# Point mutations in a minibinder against an archaeal STAS domain-containing protein

Target sequence: MVKRILLSQEFGNNIFTRRTISAFFEKINSRKEAEIMLDFKSVDFISRSCADEYLKQKEESSKKIVERNMSQEICSMFNAVQSQYEKKGFTVSFVNCINNNKKIPA

Starting binder sequence: SYTEDELDQLVIELDAELEVVVEAGDIPGLKRVIKKIEKYENESQFLKAYYKAGRSVLEQMENQ

Folding the sequences together gives this model.
């Protein structure tokens, strides 16, 4: 069973505070669904610290987390944070921007 | 002009300042941080995004 969550309803258009990210993941980790689809529609911005927290929380989560509808700006922030972890030799969860909006079912 | 490392450090520092004022609902503080970001907005795509997002959040806070 897949649960779809609209992140703009959780955070609004701009995601600025890492504490709201960690509280959100506590909520979704307690859900019964094994797969969570996080929909970034209408999310215009995520701060670097929030993207960092998101990747850490996703790595620790037992859920299968799939992102949808991320803008190029959101993807760029996640890529920048992931790149910095890779330079330091850390392993973090991957956010796949390639499958974001370009694989629309017919 | 700024190096890539200097811009990365600016983003880290301004991100931390922004989080503090947004979390506190500190409108005067948010205005000050936005002014800091404005000085660098044309130096980095990330700082430009922070400026736009900071302005958007300020408008939301002022309209509540």
């Amino acid at each position: 069973m897949v649960k779809r969550i609209l992140l703009s309803q959780e955070f609004g258009n701009n995601i600025f505070t890492r504490r709201t990210i960690s509280a959100f993941f506590e909520k979704i980790n307690s859900r019964k669904e094994a797969e969570i689809m996080l929909d970034f529609k209408s999310v215009d911005f995520i701060s670097r610290s929030c993207a960092d927290e998101y990747l850490k929380q996703k790595e620790e989560s037992s859920k299968k987390i799939v992102e949808r509808n991320m803008s190029q700006e959101i993807c760029s922030m996640f890529n920048a944070v992931q790149s910095q972890y890779e330079k330091k030799g850390f392993t973090v969860s991957f956010v796949n921007c390639i499958n974001n909006n370009k694989k629309i079912p017919a | 002009s700024y190096t890539e490392d200097e811009l990365d450090q600016l983003v880290i520092e301004l991100d931390a300042e922004l989080e503090v004022v947004v979390e506190a609902g500190d409108i005067p503080g948010l205005k000050r941080v936005i002014k800091k970001i404005e000085k660098y907005e044309n130096e980095s795509q990330f700082l430009k995004a922070y400026y736009k997002a900071g302005r958007s959040v300020l408008e939301q806070m002022e309209n509540q």

The target is an archaeal STAS domain-containing protein, or possibly one domain of it. Its site combines loop residues (N14, F16, T17, F45, S47) with helical ones (R18, R19, R48, S49 and a stretch from E73 to K87).

The 64-residue binder meets this site with helices 1 and 3. Helix 1 brings acidic and aliphatic side chains to the area around target R19 and R48, while helix 3 lies across target F16, F45 and M77. All structures and effects described here come from comparing computed models, not from measurement. Each mutant is built from, and compared with, the best design so far, called the reference.

## 1. A53→F

Versus the starting design, A53→F is predicted to bind better. In helix 3, binder A53 touches target F16 and F45, and the phenylalanine keeps both while also reaching target N14. The larger ring probably fills space against this aromatic patch, outweighing the loss of hydrogen bonds elsewhere to target N14, R18 and S47. This mutant becomes the reference.

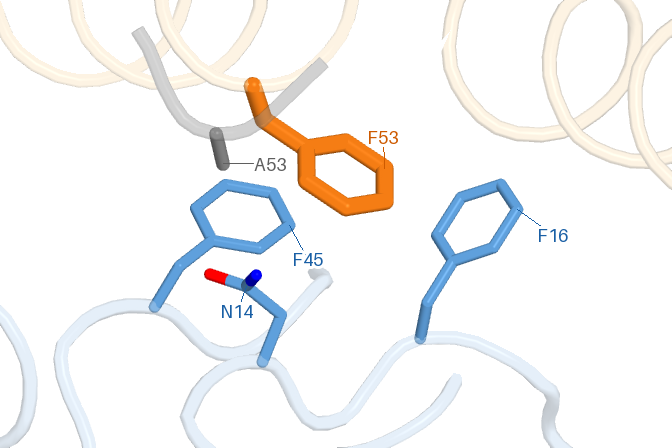
Binder A53→F beside target N14, F16 and F45, with the old side chain in gray, the new one in orange and target residues in blue. In every panel, a dashed line is a polar contact in that particular model; some don't hold up in repeat predictions, and the text doesn't count them.

## 2. Y50→H

Our model suggests that Y50→H has little effect on recognition of the target. Like the tyrosine, histidine at this helix 3 position rests against target F45 and S47 and hydrogen-bonds to the backbone of target R48. A smaller polar ring appears able to do the same job in this design. The reference stays as it is.

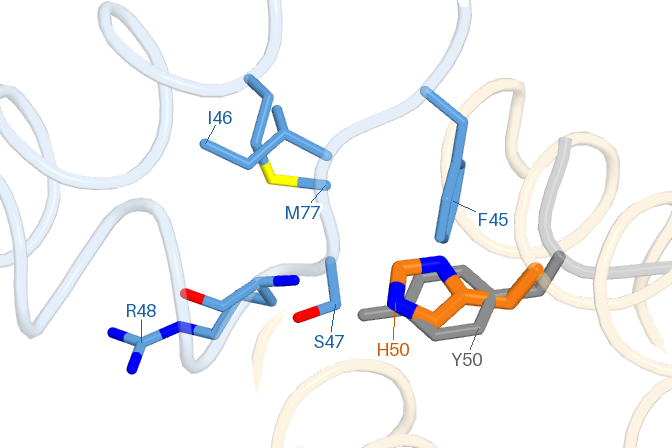
Binder Y50→H with target F45, S47, R48 and M77.

## 3. D15→Y and E23→S

Introducing D15→Y and E23→S into helix 1 greatly decreases predicted affinity. Binder D15 hydrogen-bonds to target S49, whereas the tyrosine bonds to the backbone of target F16 and lies against target F16, F45 and S47. Binder S23 loses the salt bridge to target R19 and only grazes target F16.

New contacts form elsewhere, but binder I12 and L18 lose their hold on target R48 and F16, respectively. The bulky tyrosine may unseat the helix, although the two mutations cannot be separated here. Neither is kept.

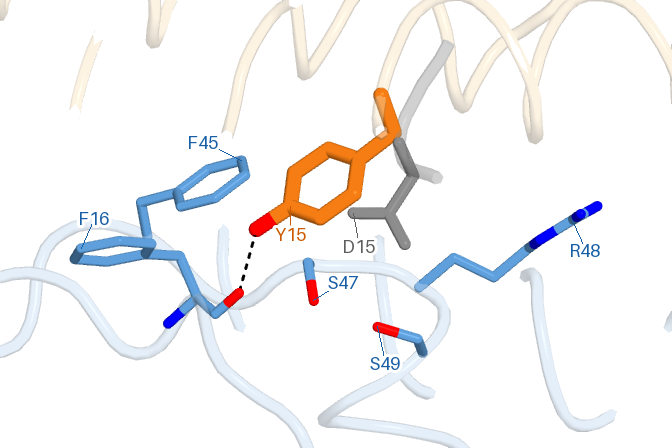
Binder D15→Y with target F16, F45, S47, R48 and S49.

## 4. E23→S and F46→L

Versus the reference, the mutant with E23→S and F46→L is predicted to bind worse. The serine again gives up the salt bridge to target R19. In helix 3, leucine meets the same target residues as the phenylalanine (S76, M77 and A80), though it may cover them less fully. Either change could be responsible, and a new salt bridge from binder K52 to target E73 does not rescue the pair.

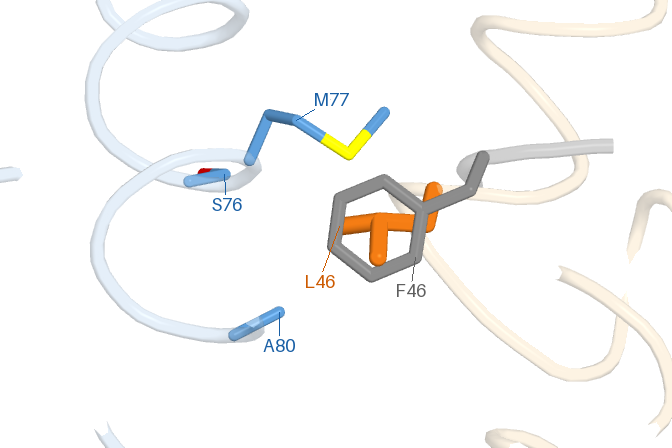
Binder F46→L against target S76, M77 and A80.

## 5. V22→A

Our model suggests that V22→A hinders recognition of the target. Binder V22, in helix 1, leans on target F16, which the shorter alanine hardly reaches. The contact between binder D8 and target Q84 also disappears. The valine's branched side chain probably helps bury the target's ring, and it is retained.

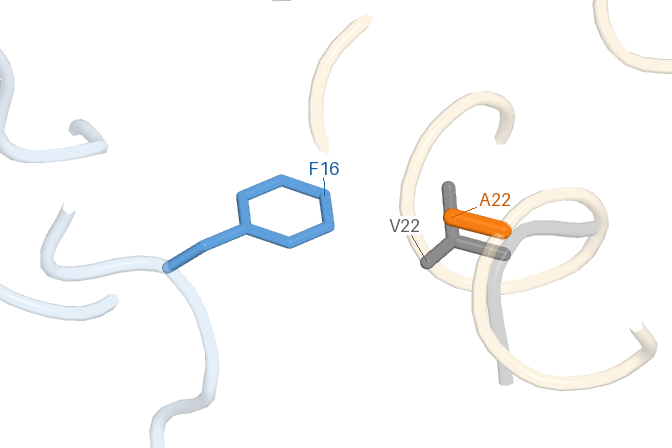
Binder V22→A next to target F16.

## 6. F53→N

Introducing F53→N sharply lowers the expected affinity. The asparagine still touches target N14, F16 and F45, so the identity of its neighbours does not explain the drop. Chemistry is the likelier cause, since an amide is costly to remove from water and offers little nonpolar surface to aromatic rings. Binder F53 stays.

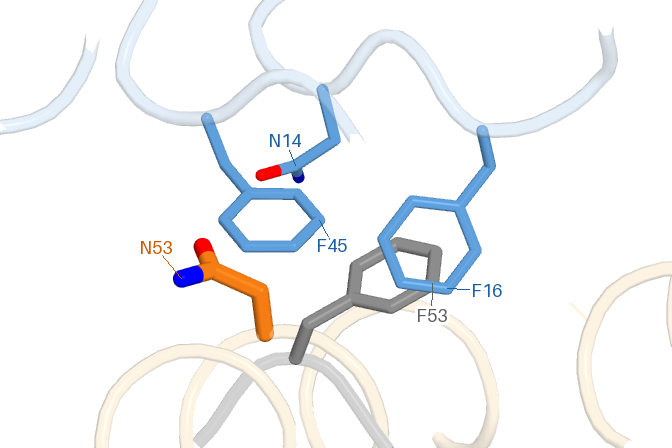
Binder F53→N with target N14, F16 and F45.

## 7. L10→I and Y51→L

Versus the reference, the mutant with L10→I and Y51→L is predicted to bind better. Neither position, in helices 1 and 3 respectively, makes lasting contact with the target before or after. Elsewhere, binder D5 gains a hydrogen bond to target Q84, binder D8 a salt bridge to target R48, and binder D15 a hydrogen bond to that arginine's backbone.

The mutations may adjust how the binder's helices fit together and so present helix 1 more favorably, but neither can be credited alone. Both join A53→F in the new reference.

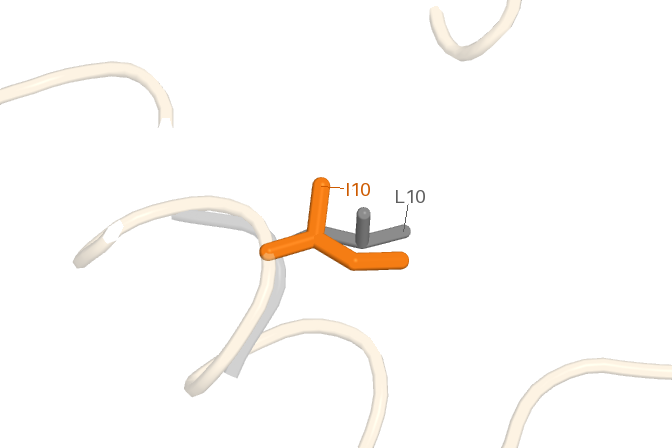
Binder L10→I, with no target residue close enough to be drawn.

## 8. Y50→H

Our model suggests that Y50→H, made in the new reference, hinders recognition of the target. Histidine again preserves the contacts with target F45, S47 and the R48 backbone. However, the polar links just gained by binder D5, D8 and D15 are lost, with D8 instead bonding to target Q84 and D15 simply touching target R48.

The same mutation was neutral in mutant 2, so the tyrosine may matter mainly for supporting this newer arrangement of helix 1. Binder Y50 is retained.

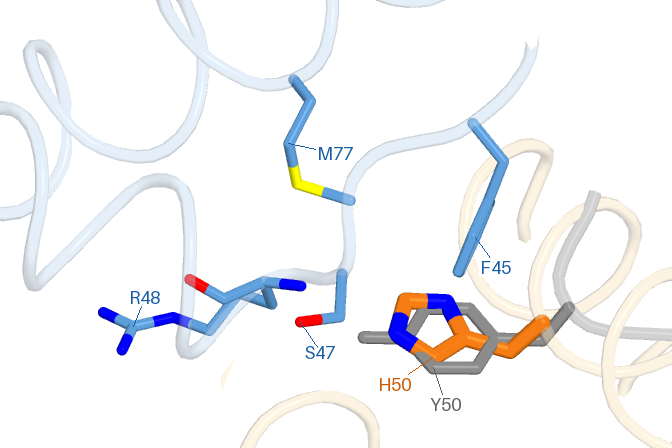
Binder Y50→H beside target F45, S47, R48 and M77.

## 9. I37→F

Introducing I37→F greatly decreases predicted affinity. This binder position lies in helix 2, and neither side chain engages the target. Even so, binder D15 loses its hydrogen bonds to the backbone of target R48 and S49, and binder D5 loses its bond to target Q84. A plausible reading is that the larger ring crowds the binder's interior and shifts helix 1. The mutation is discarded.

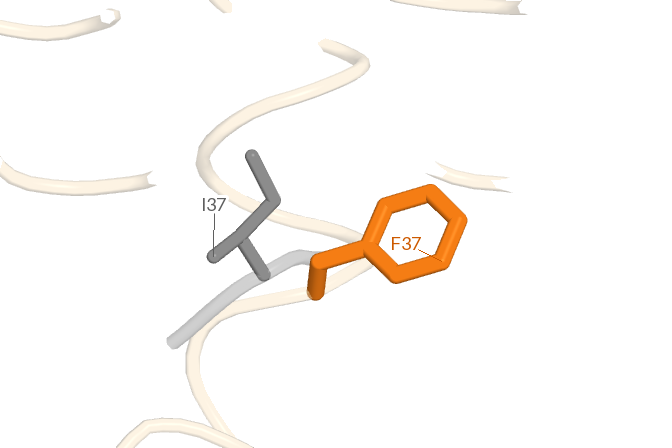
Binder I37→F, with no target residue near enough to show.

## 10. E23→L

Versus the reference, E23→L is predicted to bind about equally well. The salt bridge to target R19 disappears, and the leucine only brushes target T17. That bridge thus seems dispensable here, perhaps because binder E19 also pairs with the same arginine. This casts suspicion on D15→Y and F46→L in mutants 3 and 4, although those carried serine at position 23 and came from an earlier reference. Binder E23 remains.

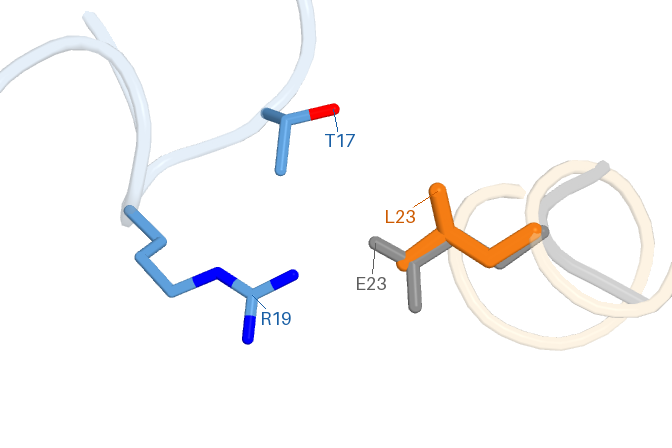
Binder E23→L near target T17 and R19.

## 11. Y50→H and E59→A

Our model suggests that Y50→H with E59→A weakens recognition of the target. The histidine keeps the tyrosine's contacts and also presses against target R48, while binder position 59, in helix 3, stays clear of the target. As in mutant 8, binder D5 loses its bond to target Q84 and binder D8 its salt bridge to target R48. The histidine alone could therefore account for the result. Neither mutation is kept.

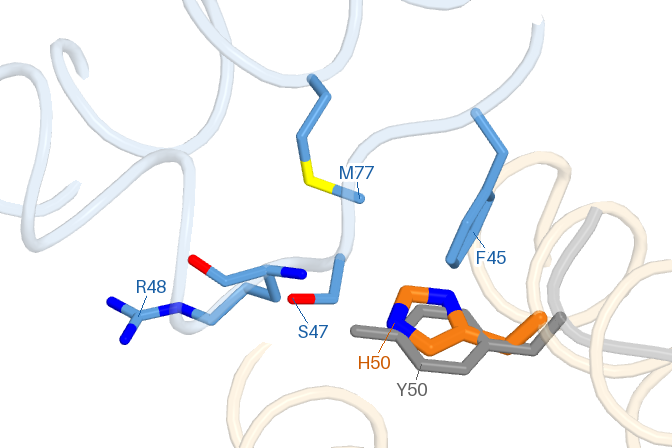
Binder Y50→H among target F45, S47, R48 and M77.

## 12. E19→N

Introducing E19→N into helix 1 leaves predicted affinity essentially unchanged. The asparagine maintains contact with target F16 but, being neutral, cannot form the salt bridge to target R19. Binder E23 still pairs with that arginine, so, together with mutant 10, this suggests that either glutamate can be spared while the other remains. The reference is unchanged.

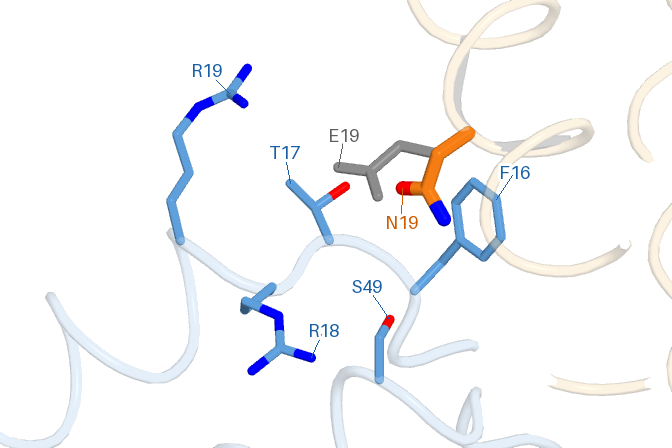
Binder E19→N with target F16, T17, R18, R19 and S49.

## 13. I12→Q

Versus the reference, I12→Q is expected to bind about as well. Both side chains lie against target R48 from helix 1. An arginine has an aliphatic stem and a charged tip, which may be why it accepts either a nonpolar or a polar neighbour. The mutation is not carried forward.

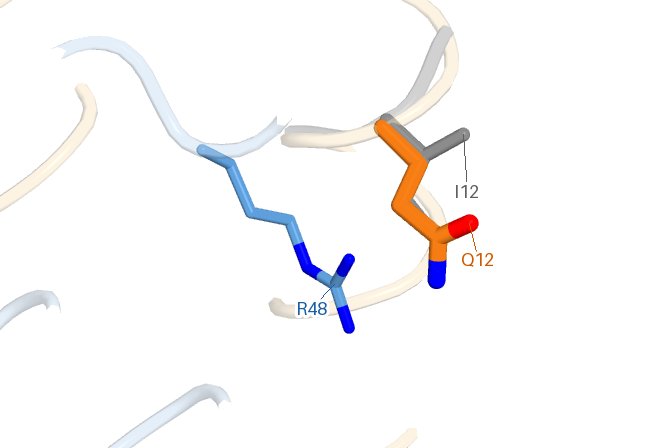
Binder I12→Q alongside target R48.

## 14. L18→M

Our model suggests that L18→M does not appreciably affect recognition of the target. Methionine takes over the leucine's contact from helix 1 to target F16, as might be expected of a flexible nonpolar residue of similar size. Binder D15 loses its hydrogen bond to the backbone of target R48 without evident cost. The reference keeps L18.

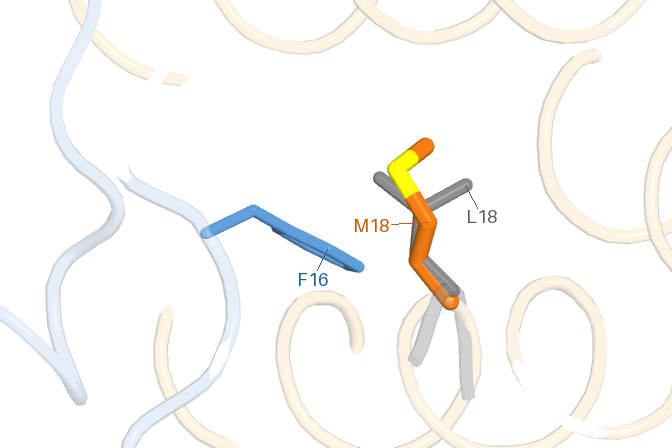
Binder L18→M next to target F16.

## 15. V20→E and E59→A

Introducing V20→E and E59→A leaves modelled affinity about the same. The pair adds a negative charge to helix 1 and removes one from helix 3, at positions that form no persistent contact with the target in either design. Both sites are probably tolerant, although opposing effects could cancel. Neither mutation is adopted.

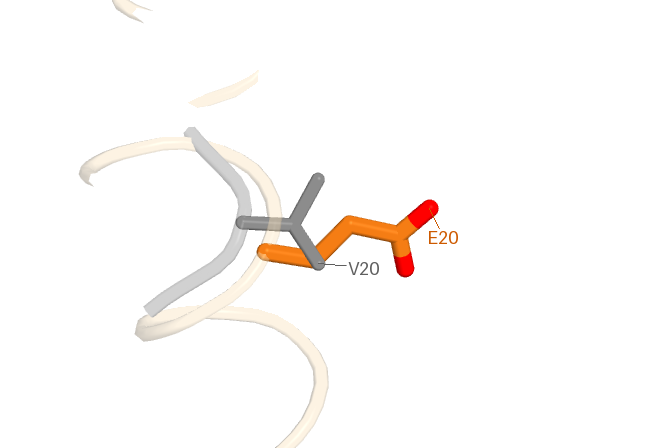
Binder V20→E, with no target residue within drawing range.

## 16. V20→E and Y50→H

Versus the reference, the mutant with V20→E and Y50→H is predicted to bind worse. Binder E20 stays off the target, and the histidine reproduces the tyrosine's contacts. Despite new hydrogen bonds to target Q84 and the R18 backbone, binder D5 again loses its hydrogen bond and binder D8 its salt bridge. This echoes mutants 8 and 11 and points to Y50→H as the likely cause. The reference stands.

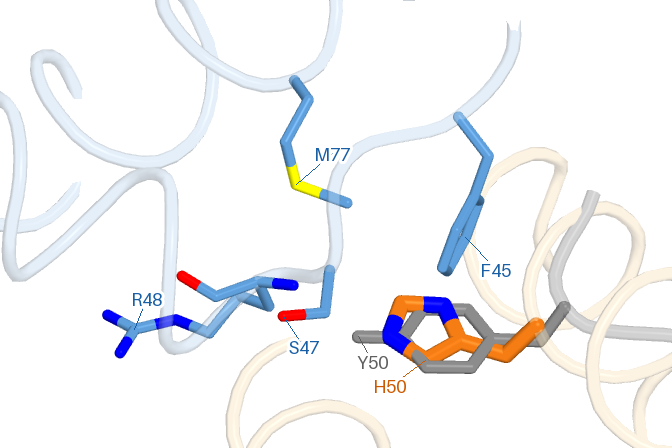
Binder Y50→H near target F45, S47, R48 and M77.

## 17. F53→V

Our model suggests that F53→V hinders recognition of the target. Valine touches target F45 but no longer reaches target N14 or F16, and binder D5 and D8 lose their links to target Q84 and R48. The side chain remains nonpolar but seems too small to span the aromatic patch, so it is not kept.

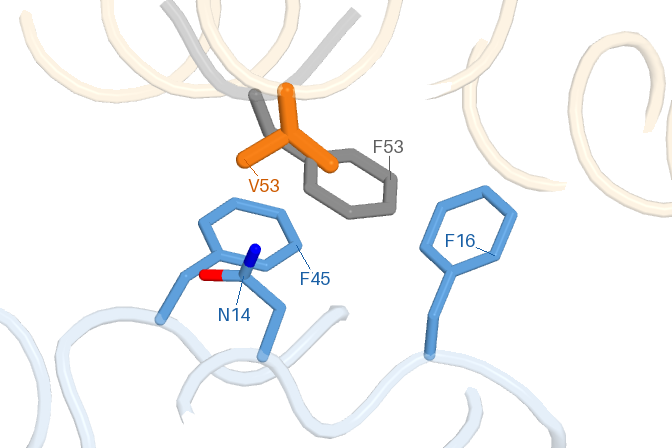
Binder F53→V with target N14, F16 and F45.

## 18. F53→K

Introducing F53→K greatly decreases predicted affinity. Lysine stays against target N14 and F45 and adds a hydrogen bond to the former, but it loses target F16. Hydrogen bonds from binder D5 to target Q84 and from binder D15 to the target R48 backbone also disappear. As with asparagine, placing a polar group against the aromatic patch probably costs more than it returns. Binder F53 is retained.

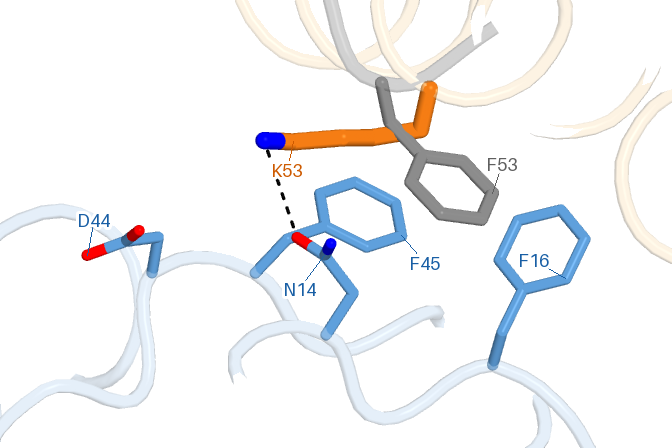
Binder F53→K with target N14, F16, D44 and F45.

## The final design and what the target wants

The best design overall is mutant 7, which carries L10→I, Y51→L and A53→F. It is predicted to bind better than the starting design, and its interface is modelled with confidence.

Final binder sequence: SYTEDELDQIVIELDAELEVVVEAGDIPGLKRVIKKIEKYENESQFLKAYLKFGRSVLEQMENQ

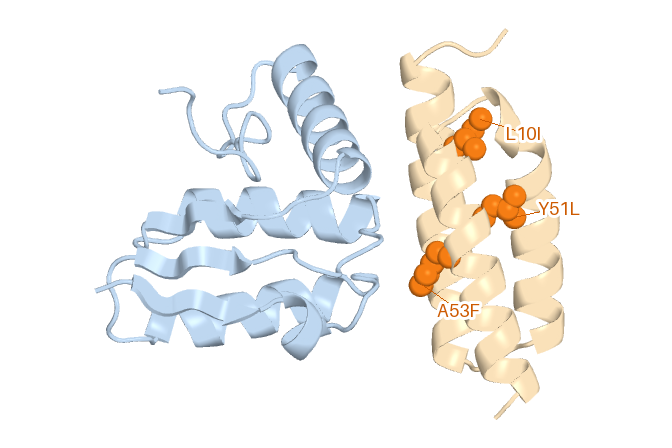
The final complex, with the target in pale blue, the binder in pale orange and side chains that differ from the start as orange spheres.

The predictions favor nonpolar cover for target F16 and F45. Phenylalanine is the best residue tried at binder position 53, where small nonpolar side chains do worse and polar or charged ones far worse. Around target F16, binder position 22 favors valine over alanine, and position 18 accepts leucine or methionine. Binder Y50 is preferable to histidine in the final design, and binder F46 is the safer choice against target M77, though it was never changed alone.

Along helix 1, the favored design places acidic side chains against polar and basic partners: binder D15 at target R48 and S49, D8 at target R48, D5 at target Q84 and K87, and E4 at target K87. Support for these is indirect, as none was mutated alone. Binder I12, E19 and E23 each tolerate the single substitution tried.

Positions away from the interface also affect predicted binding, with binder I10 and L51 favored as a pair. The models argue most strongly against a polar residue at binder position 53, a bulky ring at position 37 and, less certainly, a bulky ring in place of D15.